# Designing a minibinder against a SUF system NifU family protein

The target is the SUF system NifU family Fe-S cluster assembly protein from a Candidatus Woesearchaeota archaeon.

Target sequence: MKTETIKESIDPNQIGEGPLTEEQQIYKENILDHYRNPHHKGTLSNATFTHTEHNPLCGDVITMHLMIKNNQITDVKFDGHGCTISQASASMLTDKLQEMTLDKIKKITRDEIMEMIGVPLGPVRSRCALLALRTVIKGLENLQ

Starting binder: DEAEFLDDITPEERAALLAFMNRHFRKQFGEPPPGPATADLRAFPPEVLRLGRLYLRYRRRRQ

The two are predicted to dock like this:
């Protein structure tokens, strides 16, 4: 495996802002792993809800499928397309949501998503990172 | 098996993994892991174990 160059040209798919610490390199590898080998990517035909959100700045599209029983997640899938950050964040979020109650999901903060990502992001990439969570939250609001 | 990589680690690697995985857990969840997770690497959730495996791989490559 090759170490990436720290300061290259601006790239829409670049992972992390500026030089990464040793620990942040591990989080970068985790992002790449989720992007290349996404967890729970697909659809659920019998989902309790299916909801789609777009990030017009990057052209990212995330669809979340959630199966909910007794106010608790029993299955989750994501689908869509977009940059490395949006896809990896969706993949990580599907792991995080497993067996979580709806009350707990509604309390997931922006800071928790940014800690899940683990590398510093600028404003544009932060929106990519938050797209999957926004999709889940908006979908839950539609169930009202 | 997400914990299988732990079968073949040195005492120094175990200490480094424990420190890293506790730091990650605190970052992601805002609190320390309950009970044995602070002392028992196998008790961490699967997503934390996956990150620990990547950490170990990264450290071994640098040696």
């Amino acid at each position: 495996m090759k170490t990436e160059t720290i300061k290259e040209s601006i790239d829409p798919n670049q992972i992390g802002e500026g030089p990464l610490t040793e620990e942040q390199q591990i989080y970068k590898e985790n992002i790449l792993d989720h992007y290349r080998n996404p967890h729970h990517k697909g659809t659920l035909s019998n989902a309790t809800f299916t909801h789609t959100e777009h990030n017009p700045l990057c052209g990212d599209v995330i669809t979340m499928h959630l199966m909910i029983k007794n106010n608790q997640i029993t299955d989750v899938k994501f689908d869509g397309h977009g940059c490395t950050i949006s896809q990896a964040s969706a993949s990580m979020l599907t792991d995080k949501l497993q067996e979580m109650t709806l009350d707990k999901i509604k309390k997931i903060t922006r800071d928790e998503i940014m800690e899940m990502i683990g590398v510093p992001l600028g404003p544009v990439r932060s929106r990519c990172a938050l797209l999957a969570l926004r999709t889940v939250i908006k979908g839950l609001e539609n169930l009202q | 098996d997400e914990a299988e990589f732990l079968d073949d680690i040195t005492p120094e690697e175990r200490a480094a993994l424990l420190a890293f995985m506790n730091r990650h857990f605190r970052k992601q969840f805002g609190e320390p892991p309950p009970g044995p997770a602070t002392a028992d690497l196998r008790a961490f959730p699967p997503e934390v174990l996956r990150l620990g495996r990547l950490y170990l791989r990264y450290r071994r490559r640098r040696q």

Every structure and binding outcome described here comes from computation, not from experimental measurement.

## The two binder helices

Problem 1. The reference, meaning the best design so far, is initially the starting binder. In its second helix, R50 packs against target H39 and forms a salt bridge with target D95, while L51 touches target I26, Y27 and N30. What do R50Y and L51Q do?

Solution. The pair is predicted to impair binding and is dropped. No reliable bound structure emerges, so the loss of a charge pair and of nonpolar packing are only possible explanations.

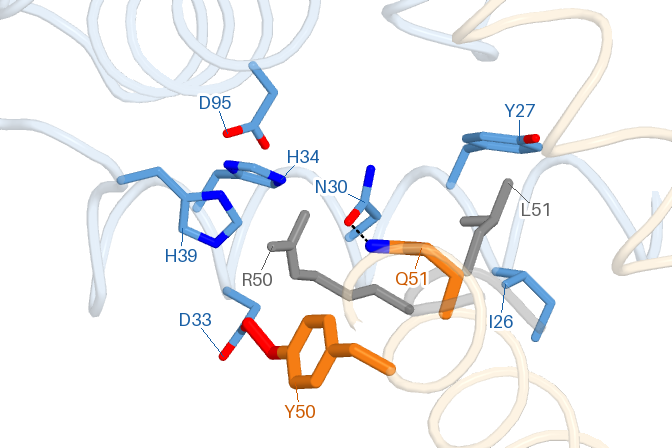
R50Y and L51Q (old side chains gray, new orange) with target residues in blue, including Y27, N30, H39 and D95. In every panel, a dashed line is a polar contact in that particular model; the text follows the consensus of the predictions, so the two can differ.

Problem 2. Binder F29, in the first helix, grazes target K96, and binder L54, in the second, rests on target N30. How do F29E and L54F fare?

Solution. Predicted binding is about the same, so the reference stays. Binder E29 finds no lasting partner. The larger F54 spans target E29, N30 and D33, but binder R50 loses its contacts, perhaps offsetting any gain.

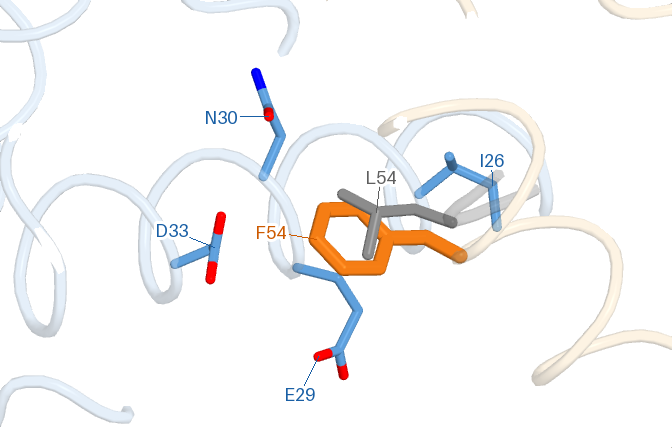
L54F beside target I26, E29, N30 and D33.

Problem 3. P11 and A15, in the binder's first helix, make no stable contact with the target. What follows from P11E and A15E?

Solution. The mutations are predicted to leave binding largely unchanged and are not kept. Neither glutamate engages the target, which probably explains why.

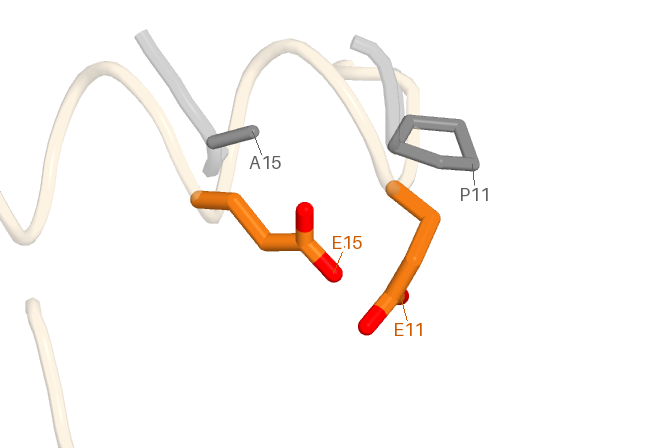
P11E and A15E, with no target residue close enough to show.

Problem 4. In the binder's first helix, H24 hydrogen-bonds to and packs against target Y27, while K27 pairs with target E23 and touches E115. What happens with H24F and K27L?

Solution. Little change in binding is predicted, and the reference stands. F24 keeps the packing without the hydrogen bond, and L27 touches target E115 and makes a backbone hydrogen bond with K96. The binder shifts: its R50 leaves target H39 and pairs with D33, and its L51 leaves target Y27. Gains and losses may cancel.

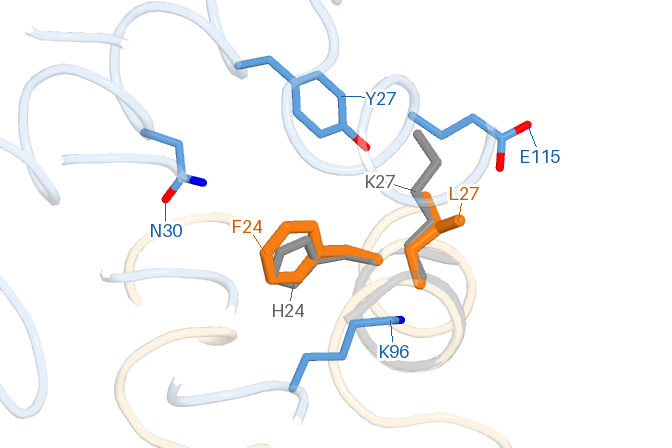
H24F and K27L near target Y27, K96 and E115, with the old binder overlaid on the new pose.

Problem 5. P46, in the binder's second helix, has no regular target partner. Does P46R matter?

Solution. Predicted binding hardly moves, and the mutation is set aside. R46 gains no stable contact, while binder R50 loses its salt bridge to target D95.

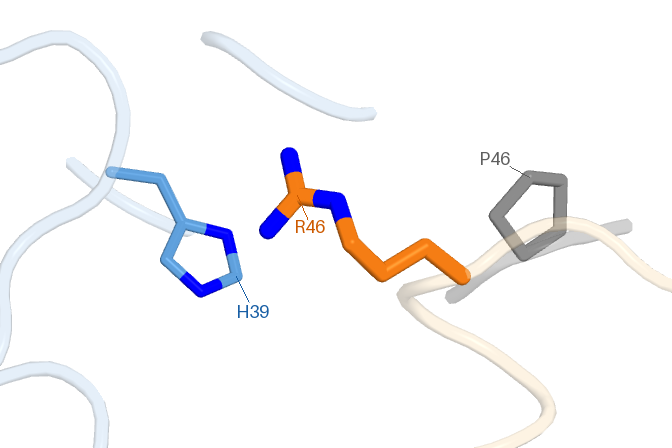
P46R near target H39.

Problem 6. Binder K27 contacts target E23 and E115, and R62, in the second helix, packs and pairs with target E22. What is the effect of K27N and R62Y?

Solution. Together they are predicted to impair binding, and both are discarded. The binder cannot be placed with confidence. Removing two positive charges that face glutamates is a plausible cause, though neither mutation is isolated.

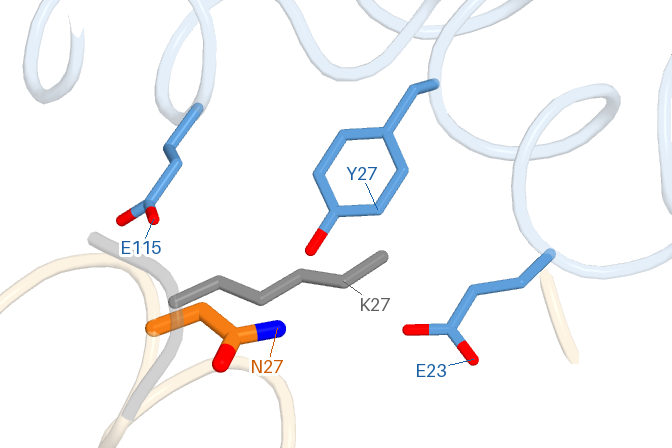
K27N with target E23, Y27 and E115.

Problem 7. Binder H24 still meets target Y27, and binder K27 still meets target E23 and E115. What about H24Q and K27R?

Solution. This pair is predicted to improve binding greatly and enters the reference. Q24 hydrogen-bonds to target E23 and Y27 while packing against Y27. R27 lies against target Y27 and E115, forming a salt bridge with the latter. Binder Q28 gains a hydrogen bond to target Y27, although L51 leaves target I26. The richer polar network probably explains the gain, which belongs to the pair jointly.

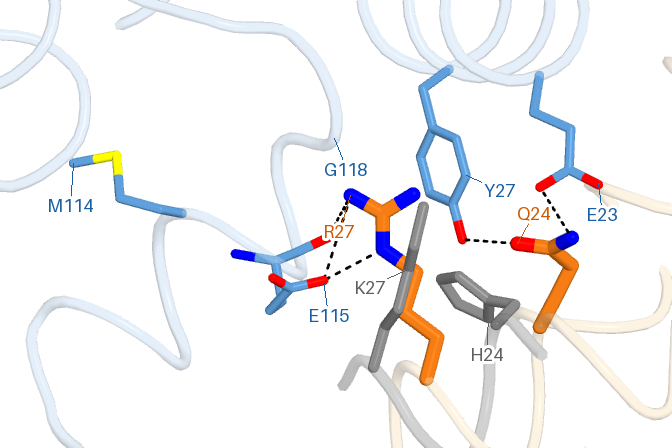
H24Q and K27R among target E23, Y27, M114 and E115.

## The binder loops and the faces along the target's E22–D33 stretch

Problem 8. Binder P33 sits in a loop, without lasting target contact. What does P33A change?

Solution. It is predicted to have little effect on binding and is not retained. Alanine is just as uninvolved as proline.

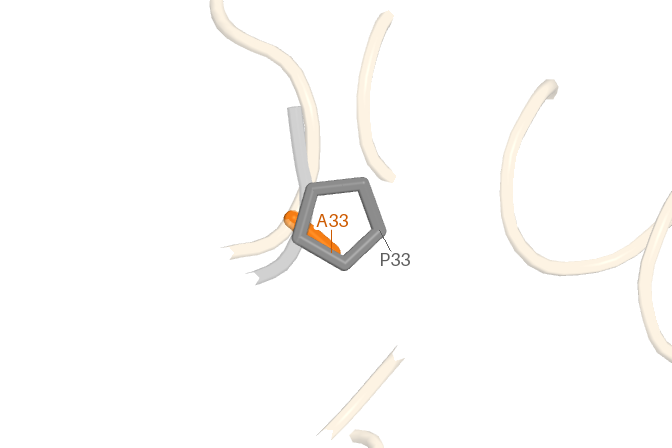
P33A, with no target residue within drawing range.

Problem 9. R23, in the binder's first helix, forms a salt bridge with target E23, and binder L54 now touches target E29 and N30. How do R23E and L54I perform?

Solution. They are predicted to impair binding, so the reference holds. The new glutamate loses the salt bridge, while I54 touches target I26, E29 and N30. Binder R27 now pairs with target E23, and binder F20, Q24 and R27 each lose packing. Charge repulsion may unsettle the first helix, but L54I could contribute.

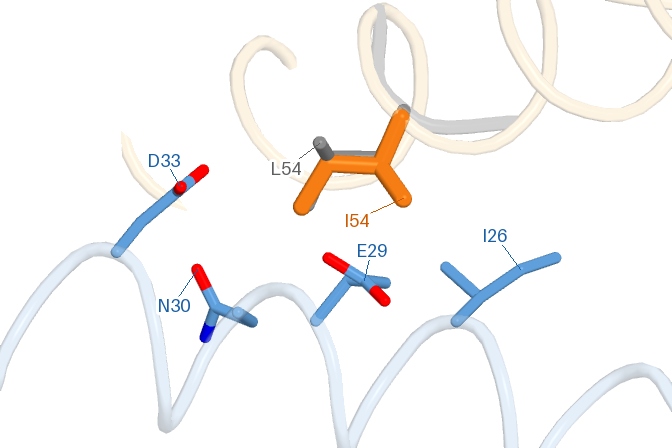
L54I against target I26, E29, N30 and D33.

Problem 10. Binder E2, in a loop, has no steady partner, and L54 lies on target E29 and N30. What comes of E2D and L54F?

Solution. Binding is predicted to stay similar, and neither is adopted. D2 remains unengaged, and F54 again extends to target D33 without evident benefit.

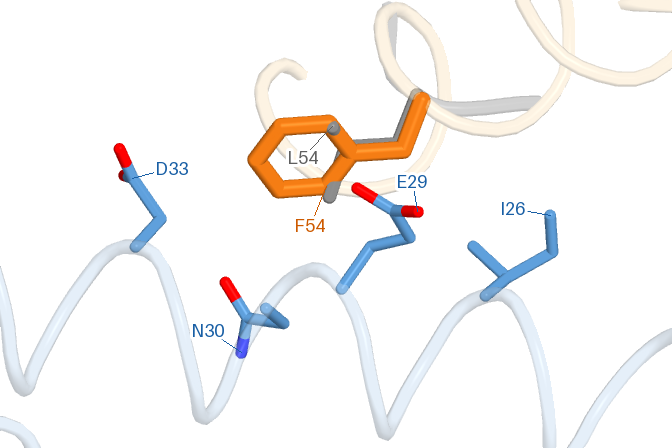
L54F facing target I26, E29, N30 and D33.

Problem 11. With binder R23 paired to target E23 and L54 against target E29 and N30, what do R23K and L54N do?

Solution. Impaired binding is predicted, and both are rejected. K23 keeps the salt bridge, and binder R27 also pairs with target E23, but binder F20 loses its packing there. N54 touches target E29 and hydrogen-bonds to D33 but leaves N30. Lost packing at either site may be responsible.

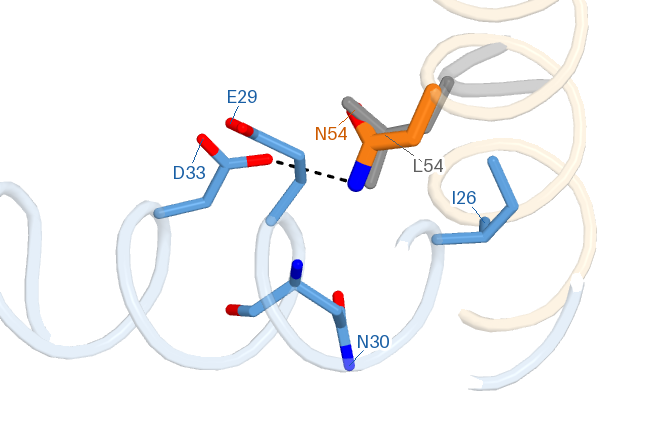
L54N alongside target I26, E29, N30 and D33.

Problem 12. Q28, in the binder's first helix, hydrogen-bonds to target Y27. How does Q28L fare?

Solution. Q28L is predicted to improve binding and is carried forward. Leucine gives up the hydrogen bond and only brushes target Y27, E115 and M116. A nonpolar side chain may suit the nearby tyrosine and methionine, but such light contacts do not fully explain the gain.

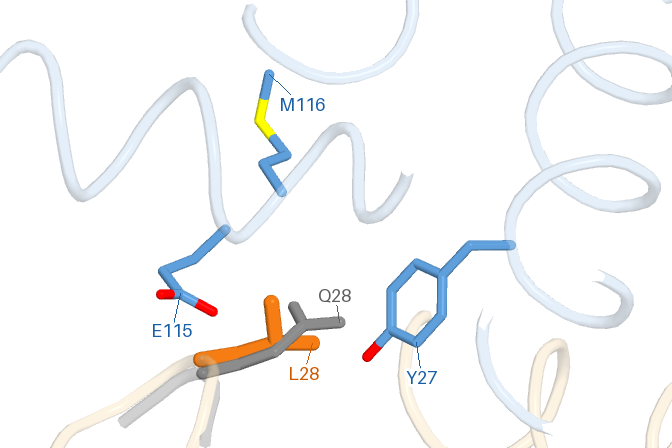
Q28L near target Y27, E115 and M116.

Problem 13. Binder R27 packs against target Y27 and E115, holding E115 by a salt bridge and a hydrogen bond to its backbone. Binder L54 touches target E29 and N30. What results from R27Y and L54Y?

Solution. The two tyrosines are predicted to impair binding severely and are dropped. No trustworthy pose remains to inspect. Since binder position 54 tolerates phenylalanine, losing the arginine is the likelier cause, though this trial cannot separate them.

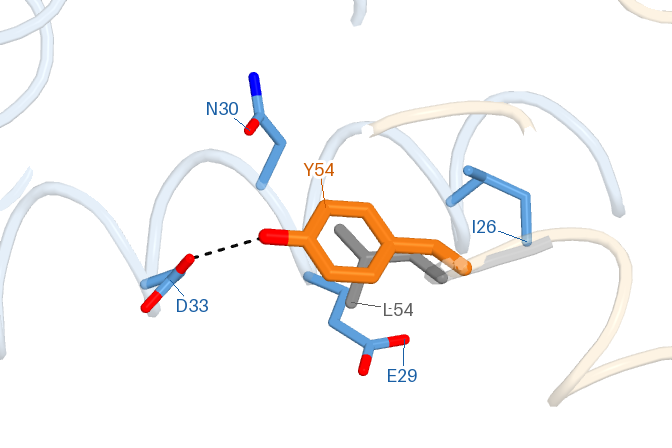
L54Y with target I26, E29, N30 and D33.

## The second helix and target N30, H39 and D95

Problem 14. Binder A43, in a loop, makes no consistent contact, whereas L54 meets target E29 and N30. Do A43R and L54H alter the prediction?

Solution. Modelled binding is essentially level, leaving the reference in place. R43 finds no partner. H54 preserves leucine's contacts and adds target D33, apparently an even exchange.

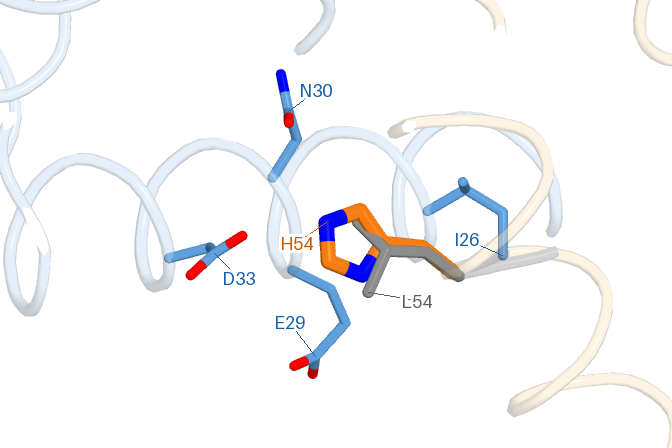
L54H beside target I26, E29, N30 and D33.

Problem 15. Binder P46 lacks a stable contact, and L54 still rests on target E29 and N30. What if P46R accompanies L54H?

Solution. No appreciable change in binding is predicted, and neither is kept. R46 stays unengaged, while H54 touches target E29, N30 and D33.

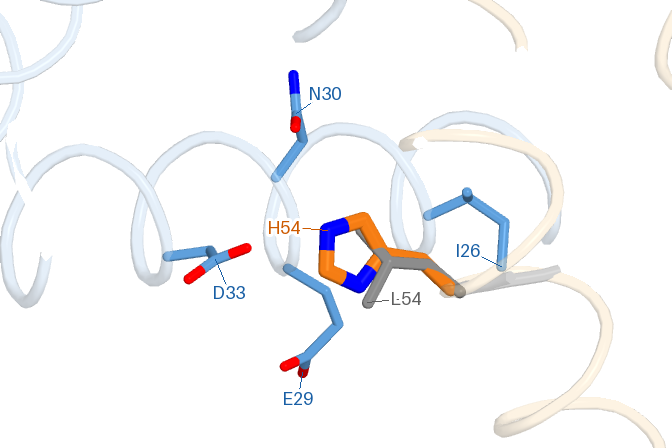
L54H opposite target I26, E29, N30 and D33.

Problem 16. Binder P46 has no steady partner, while R50 touches target H39 and pairs with D95. What do P46R and R50D do together?

Solution. The combination is predicted to improve binding and joins the reference. R46 takes over the packing against target H39 and the salt bridge with D95, adding a hydrogen bond to H39. Binder E47 now touches target D95, and binder Y58 hydrogen-bonds to target E22, although D50 sits near the like-charged target D95. R46 stayed idle whenever R50 was present, so replacing R50 probably frees the site. R50D alone is untested.

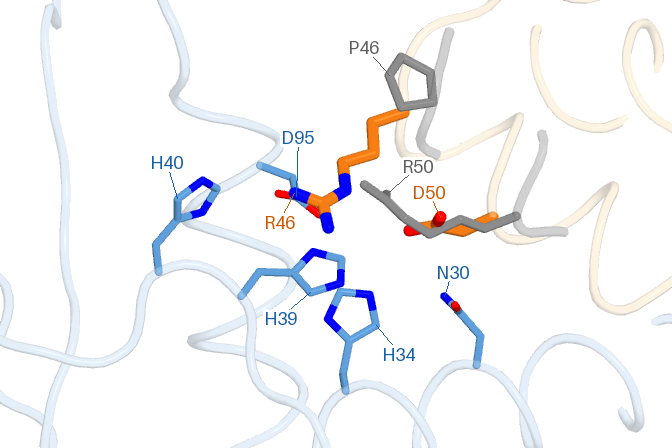
P46R and R50D near target H34, H39, H40 and D95.

Problem 17. In the binder's second helix, L54 touches target E29 and N30, and Y55 just grazes target I26. What do L54H and Y55F bring?

Solution. They are predicted to leave binding about the same, so the reference is retained. H54 adds packing and a hydrogen bond with target D33, and binder F55 and F20 settle against target I26. Binder Y58 loses its hydrogen bond to target E22, possibly balancing these gains.

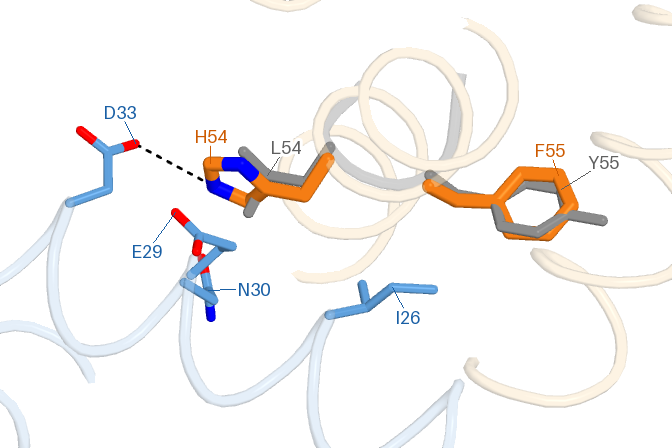
L54H and Y55F with target I26, E29, N30 and D33.

## What this target wants from a binder

The best design carries H24Q, K27R, Q28L, P46R and R50D. Together they are predicted to improve binding greatly over the start, with a confidently modelled interface.

Final binder: DEAEFLDDITPEERAALLAFMNRQFRRLFGEPPPGPATADLRAFPREVLDLGRLYLRYRRRRQ

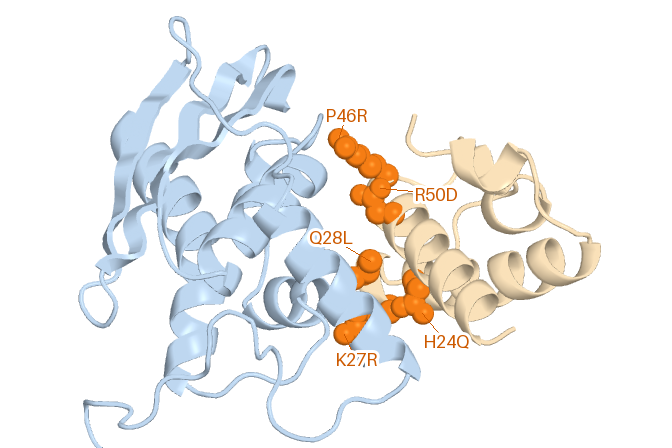
The final complex, with the target pale blue, the binder pale orange and the mutated side chains as orange spheres.

On the binder's first helix, the predictions favor hydrogen-bonding and positive side chains facing an acidic surface around target Y27. Glutamine at 24 links target E23 and Y27, arginine at 23 pairs with target E23, and arginine at 27 holds target Y27 and E115. Nonpolar F20 and L28 flank them, packing against target E23 and E115 respectively.

On the second helix, they favor arginine at 46, combined with aspartate at 50, to reach target H39 and D95. Binder R53 and R62 pair with target D33 and E22, while binder L51, L54 and Y58 supply packing along the target's E22–N30 stretch. Position 54 also accepts phenylalanine or histidine, without clear gain.

The predictions argue against these binder mutations, each tested only as a pair: R50Y with L51Q, K27N with R62Y, R23E with L54I, R23K with L54N, and especially R27Y with L54Y. Each removes a salt-bridging arginine without supplying another. Little is expected from mutating binder positions 2, 11, 15, 33 or 43, where no tested side chain engages the target.